The binder covers a broad surface of a DUF192 domain-containing protein from Gammaproteobacteria: an exposed strand edge, the hydrophobic side chains beside it, an arginine-rich helix and the surrounding loops. It is a 79-residue minibinder whose third strand pairs with that edge, while its second and fourth strands face the target helix.

Target sequence: MEVAATPRQRQRGLMHRELLGKDEGMLMIFPEPQEVSLWMLNTRLPLDVGFFDRHGVLQSVMSMQPDGGEQLYHSPPGTLYALEMNRGWFDHYALLPGSRLKLPYAMTGE

Starting binder sequence: MLEIEREDNFIIVRSENKEEVVKITAKLVKKYKKILKEKGLEEEIAKYAQTDVIEKNKEGKYEVWMFIYFKDVLEELLK

Modelled complex:
Amino acid sequence: MEVAATPRQRQRGLMHRELLGKDEGMLMIFPEPQEVSLWMLNTRLPLDVGFFDRHGVLQSVMSMQPDGGEQLYHSPPGTLYALEMNRGWFDHYALLPGSRLKLPYAMTGE
Amino acid sequence: MLEIEREDNFIIVRSENKEEVVKITAKLVKKYKKILKEKGLEEEIAKYAQTDVIEKNKEGKYEVWMFIYFKDVLEELLK
């Protein structure tokens, strides 16, 4: 699991990956709760993203298509964390809205 | 006011107006894809699992950091 707490880290993402391991992914941490928008500009991997509020509570899961940036994916307002994983990861672990993200240590975004 | 900056392999589009960031970034993406096709580099870009994020920074401005892997593509895109 990679953590991306700066704009540069969030944009570097899961670089140099043609395949993602079963539990590999990226946790983005934003500096404040907000609505974010994602594009699948530079990936051919189908990814799912979970958006979490300031309390670490999952608000929505979206499936993103590797469409080369044609479509924007909008988080709910109040999003503080975004977790990008392989397509189907949230379903596999039965993670639904209301599930809580547990952080191993205190982390803040920049 | 619209700002377009370069930092390493990133093009950063920033504005107080979110719609301006969306519009300009969409134009850059379209141009970027065209340059990749012309250079035969479309398959090389497929080696990256990266999403671009439109977010509000600490100063309240909207921004996108676009990663452009190939420096010559980045240079052409900014012309």

All structures and changes in binding described here are computational predictions, not experimental observations. Each mutant is made from the running best, initially the starting design, and is compared with it.

F67Y, in the binder's fourth strand, ranks about the same as the starting design. Tyrosine rests against target Met15 just as phenylalanine does, so the added hydroxyl appears to offer little, and the mutation is not kept.

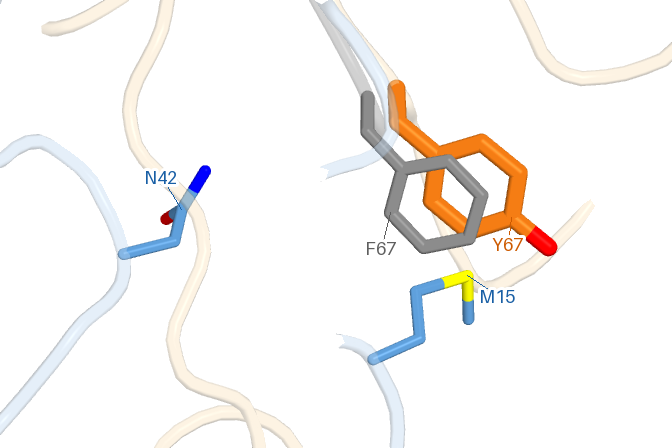
F67Y beside target Met15 and Asn42, with the old side chain in gray, the new one in orange and target residues in blue. The close-ups each come from a single predicted structure, whose polar contacts are dashed; the discussion ignores those that don't recur across predictions.

The double mutant E7Q, K56Q leaves predicted binding essentially unchanged and is set aside. In the binder's first strand, Gln7 gives up the salt bridge from Glu7 to target Arg8. In the third strand, position 56 still hydrogen-bonds to target Gln34, a backbone interaction that survives the change of side chain.

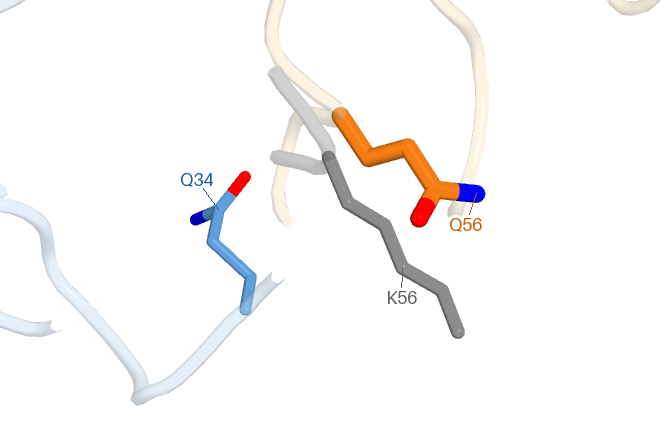
K56Q with target Gln34.

W65R, in the fourth strand, also ranks level with the running best. Arginine retains the tryptophan's contacts with target Pro7 and Gln11 but not Arg8, which also loses its salt bridge to binder Glu7. The indole ring seems dispensable, but with nothing gained, Trp65 stays.

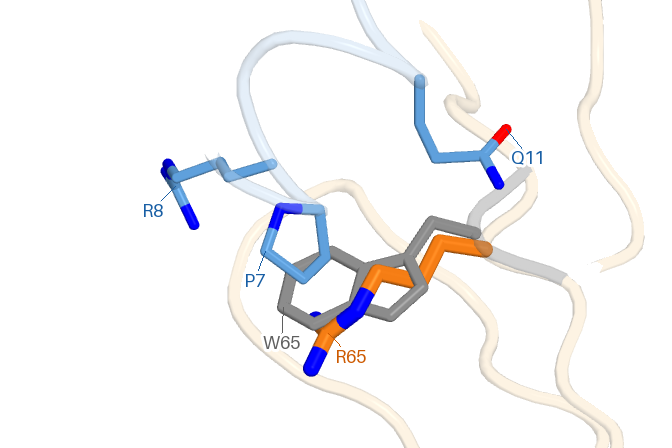
W65R with target Pro7, Arg8 and Gln11.

Shortening a first-strand acid through E7D makes no appreciable difference to the ranking. Aspartate still reaches target Arg8 and preserves the salt bridge. The binder keeps Glu7.

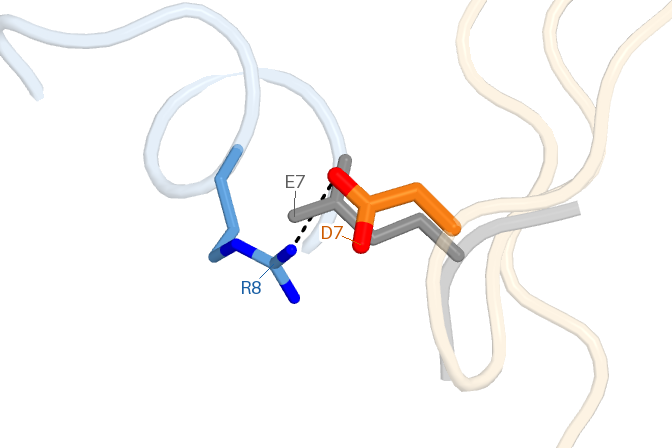
E7D with target Arg8.

K18Q, in the first helix, is predicted neither to strengthen nor to weaken binding, and is not adopted. Binder Lys18 only grazes target Glu35 and Ser37, and glutamine grazes Ser37 alone, consistent with a peripheral position.

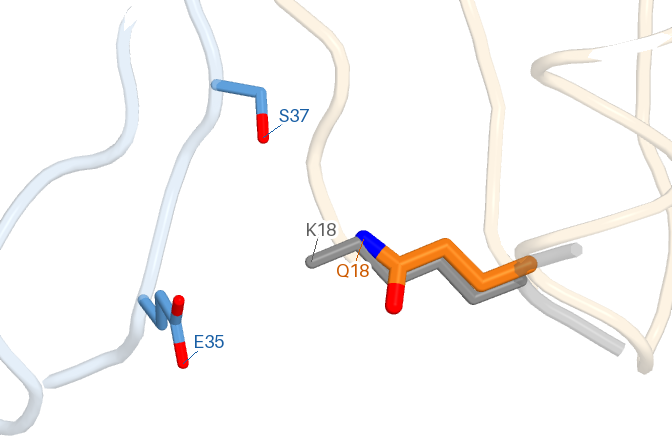
K18Q with target Glu35 and Ser37.

I54S, in the third strand, ranks worse and is discarded. Binder Ile54 pairs its backbone with target Ser37 and lays its side chain against Ser37 and Trp39. Serine would offer much less nonpolar surface, but the mutant cannot be placed reliably on the target, so this explanation is tentative.

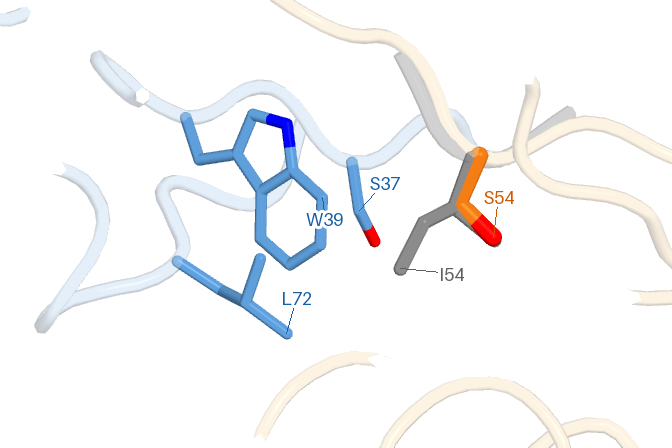
I54S with target Ser37, Trp39 and Leu72.

With M66L, in the fourth strand, the ranking holds steady and the running best is unchanged. Binder Met66 has no persistent contact with the target, and leucine only brushes target Leu41, apparently too lightly to matter.

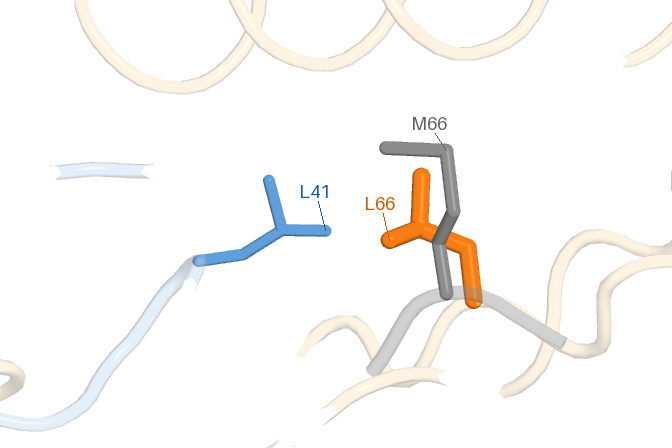
M66L with target Leu41.

Together, D52L and M66W are predicted to strengthen binding. In the third strand, Leu52 keeps the aspartate's backbone hydrogen bond to target Trp39 and its contact with Leu41, and now also packs against Trp39. On the neighboring binder strand, Trp66 reaches target Leu41, while binder Gln50 gains hydrogen bonds to target Leu41 and Asn42. Removing a charge and adding nonpolar bulk plausibly suits this hydrophobic patch, although the mutant does not separate the two contributions. Both mutations are carried forward.

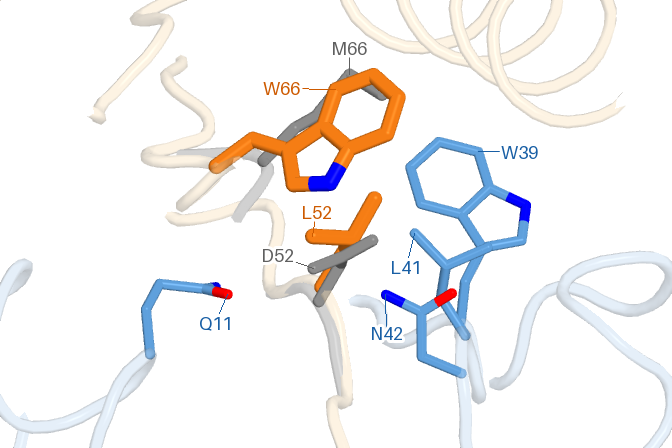
D52L and M66W with target Gln11, Trp39, Leu41 and Asn42.

E55V, further along the third strand, ranks far better. Binder Glu55 forms a salt bridge with target Arg10 but also lies against Phe30. Valine gives up the salt bridge and contacts both Phe30 and Pro31 of the target. A likely reading is that this nonpolar site favors a hydrophobic side chain over a carboxylate that must shed water, and valine's preference for strands may help too. Elsewhere, binder Phe67 gains contacts with target Gln11 and Arg12, while binder Val53 loses target Phe30. Val55 joins the running best.

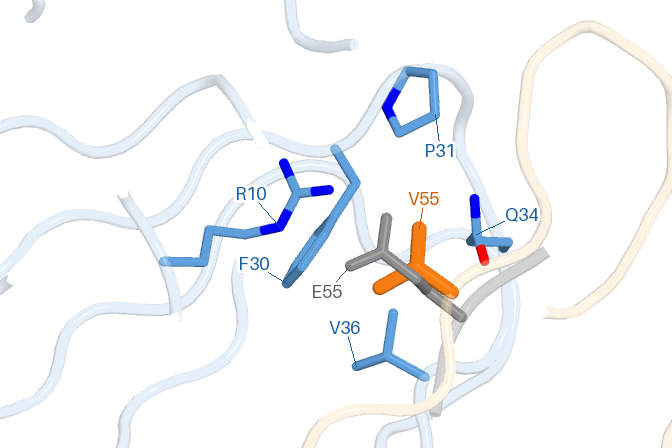
E55V with target Arg10, Phe30, Pro31, Gln34 and Val36.

Combining K47Y with K56L yields no clear change in predicted binding. In the second helix, Tyr47 extends the lysine's contact with target Glu18 to Arg44 and Leu45, and binder Leu56 retains the backbone hydrogen bond to target Gln34. The wider contact brings no evident benefit, and neither mutation is kept.

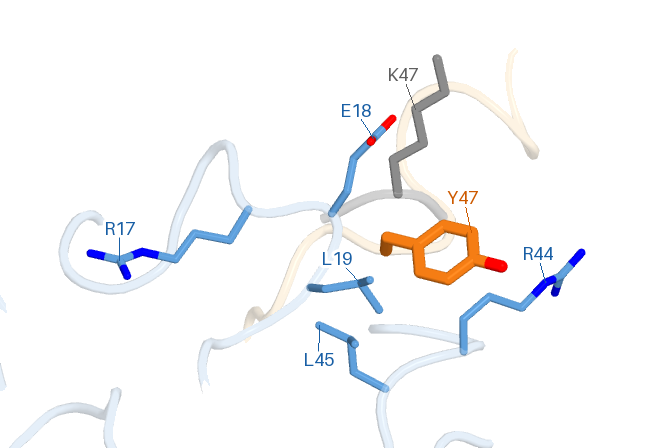
K47Y with target Glu18, Arg44, Leu45 and neighboring residues.

Y32E, in the first helix, is predicted to weaken binding and is dropped. The tyrosine only skims target Leu41, and the glutamate only skims Asn42, so direct contacts explain little. The cost may be indirect, since binder Gln50 loses its backbone pairing with target Asn42 and binder Thr51 loses contact with target Met40.

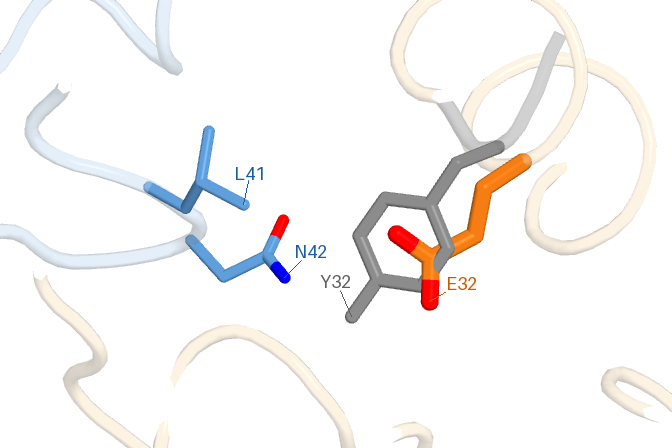
Y32E with target Leu41 and Asn42.

The mutant carrying F10M and K33E ranks worse. In the second strand, Met10 keeps the phenylalanine's contacts with target Arg8 and Gln11 but loses Arg12. In the first helix, Lys33 hydrogen-bonds to the backbone of target Gly68 and forms a salt bridge with Glu70, whereas glutamate does neither and may be repelled by that acid. Either mutation could be responsible, and both are left behind.

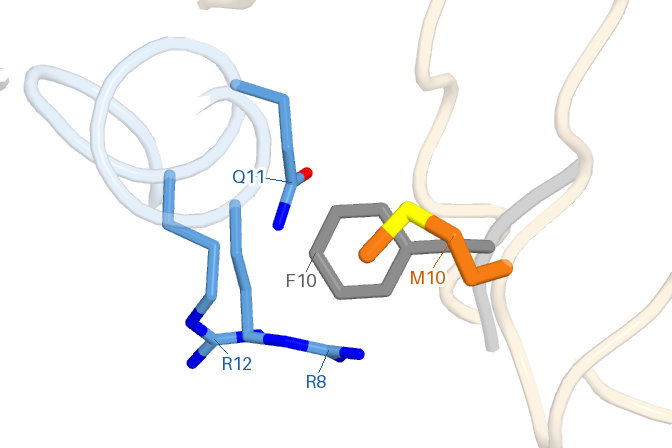
F10M with target Arg8, Gln11 and Arg12.

A49I, in the loop leading into the third strand, ranks better. Alanine touches target Leu14 and Leu45. Isoleucine retains these, extends to Arg17, Leu20 and Thr43, and makes a backbone hydrogen bond with Arg17. The larger branched side chain appears to fill a leucine-lined pocket that alanine leaves partly empty. Next to it, binder Tyr48 gains backbone pairing with target Thr43. This mutant becomes the running best.

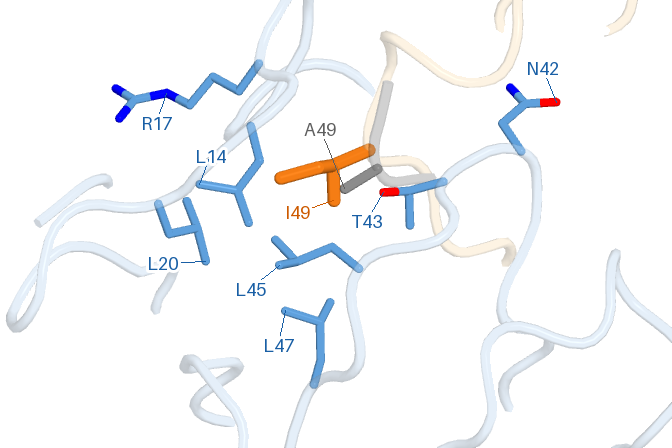
A49I with target Leu14, Arg17, Leu20, Thr43, Leu45 and neighboring residues.

For I54F, the prediction is weaker binding, so Ile54 remains. Phenylalanine preserves the contacts with target Ser37 and Trp39 and adds Leu72. However, binder Tyr32 loses its hold on target Leu41 and Asn42, and binder Lys33 no longer rests on target Gly68. The ring may be too bulky to fit without shifting the binder's first helix.

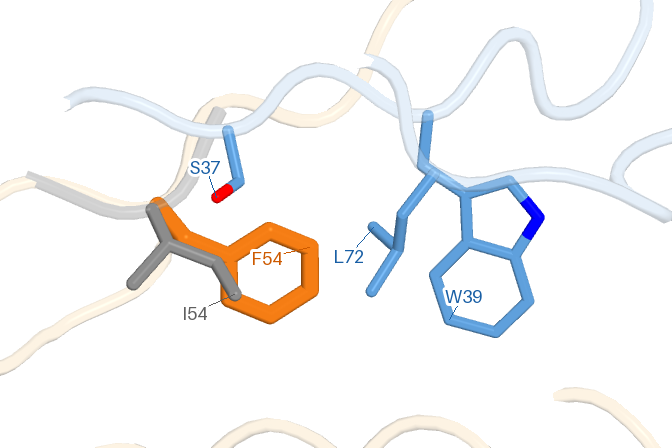
I54F with target Ser37, Trp39 and Leu72.

K33Y ranks on a par with the running best and is not retained. Tyrosine stays against target Gly68 but trades the lysine's Gly68 hydrogen bond and Glu70 salt bridge for a hydrogen bond to the backbone of target Leu41. A positive charge therefore seems unnecessary here, at least when another interaction replaces it.

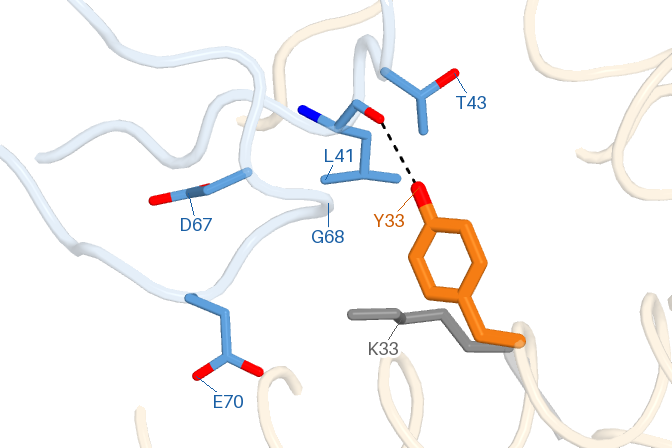
K33Y with target Leu41, Thr43, Asp67, Gly68 and Glu70.

L52K is predicted to weaken binding greatly. Lysine keeps the leucine's backbone pairing with target Trp39 and still lies against Trp39 and Leu41, so the penalty probably comes from placing a charge on this hydrophobic patch. Binder Tyr32 also loses its contacts with target Leu41 and Asn42. Leu52 stays in the binder.

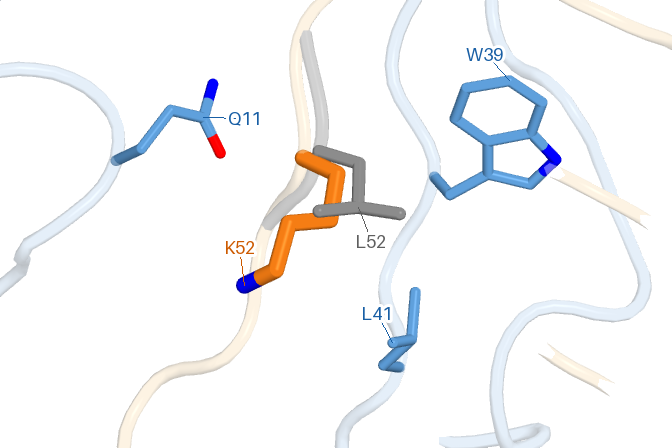
L52K with target Gln11, Trp39 and Leu41.

A26S and Y32R, paired in the first helix, leave the ranking about where it was and are not carried forward. Position 26 makes only glancing contact with target Trp39 as either residue. Arg32 forfeits the tyrosine's packing with target Leu41 and hydrogen bond to Asn42, but binder Val29 and Gln50 gain contacts in the same area, which may compensate.

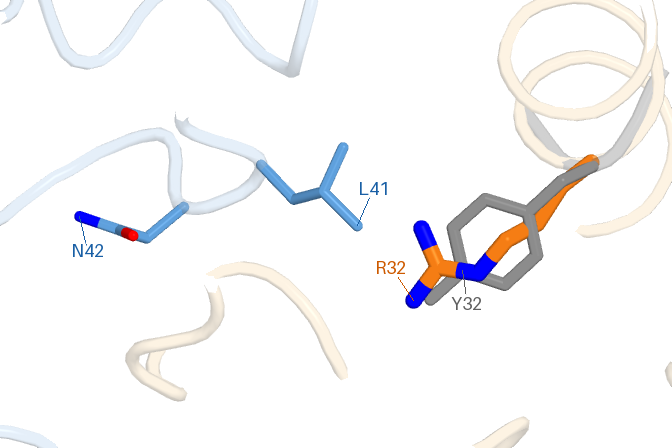
Y32R with target Leu41 and Asn42.

The reversion W66M ranks worse, and Trp66 is kept. Methionine still touches target Leu41, but hydrogen bonds from binder Tyr32 to target Asn42 and from binder Phe67 to target Gln11 disappear, as does the salt bridge from binder Lys33 to target Glu70. This mutant isolates a contribution from tryptophan when Leu52 is present, perhaps because the large ring braces the surrounding interface.

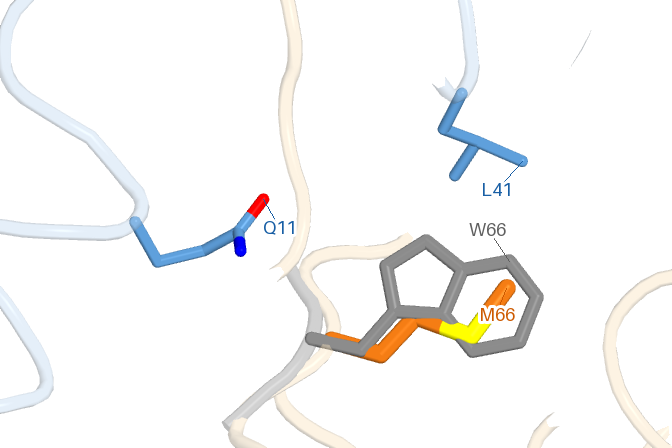
W66M with target Gln11 and Leu41.

I49R weakens predicted binding and is rejected. Arginine still contacts target Leu14 and Leu20, reaches Leu47 and hydrogen-bonds to Asn86, but it loses the isoleucine's contacts with Arg17, Thr43 and Leu45. Binder Tyr48 also loses its backbone pairing with target Thr43. A long, charged side chain seems a poorer match for this largely nonpolar pocket.

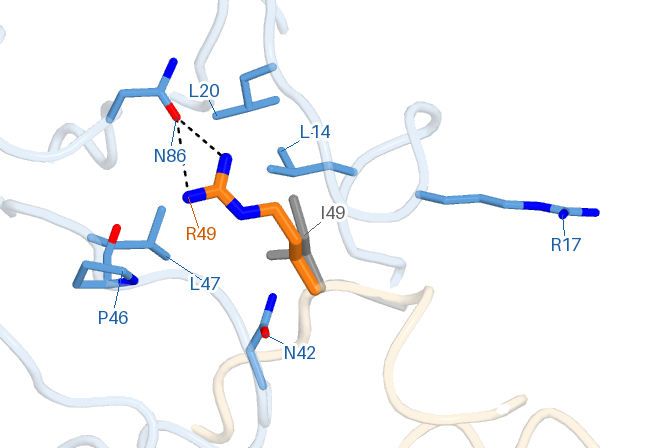
I49R with target Leu14, Arg17, Leu20, Leu47, Asn86 and neighboring residues.

The best design overall carries A49I, D52L, E55V and M66W. It ranks far better than the starting design, and its interface is predicted with confidence.

Final binder sequence: MLEIEREDNFIIVRSENKEEVVKITAKLVKKYKKILKEKGLEEEIAKYIQTLVIVKNKEGKYEVWWFIYFKDVLEELLK

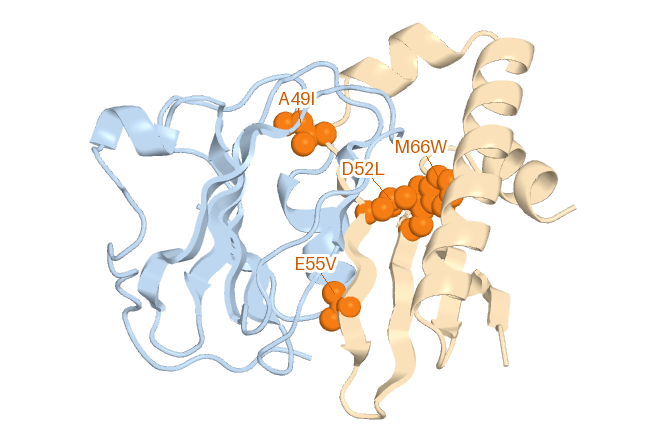
The final complex, with the target in pale blue, the binder in pale orange and side chains that differ from the start as orange spheres.

The predictions favor a binder that pairs its third strand with the target edge from Ser37 to Leu41 and covers the adjacent surface with well-fitted hydrophobic side chains. On the binder, that means isoleucine at 49 for the pocket lined by target Leu14, Leu20 and Leu45, leucine at 52 over target Trp39 and Leu41, and valine at 55 against target Phe30 and Pro31. Tryptophan is preferred to methionine at binder position 66, beside target Leu41. Position 54 appears sensitive to size and shape, with isoleucine ranking above both serine and phenylalanine.

The predictions disfavor charged residues at binder positions 49, 52 and 55, even where these offer a hydrogen bond or salt bridge. Glutamate is also disfavored at 32, and possibly at 33, where its effect is not separated from the loss of binder Phe10. Binder positions 7, 18, 26, 47, 56, 65 and 67 tolerate the substitutions tried without benefiting from them. Added contacts alone do not reliably improve the ranking, and the predicted gains come from nonpolar side chains that fit along and beside the paired strand.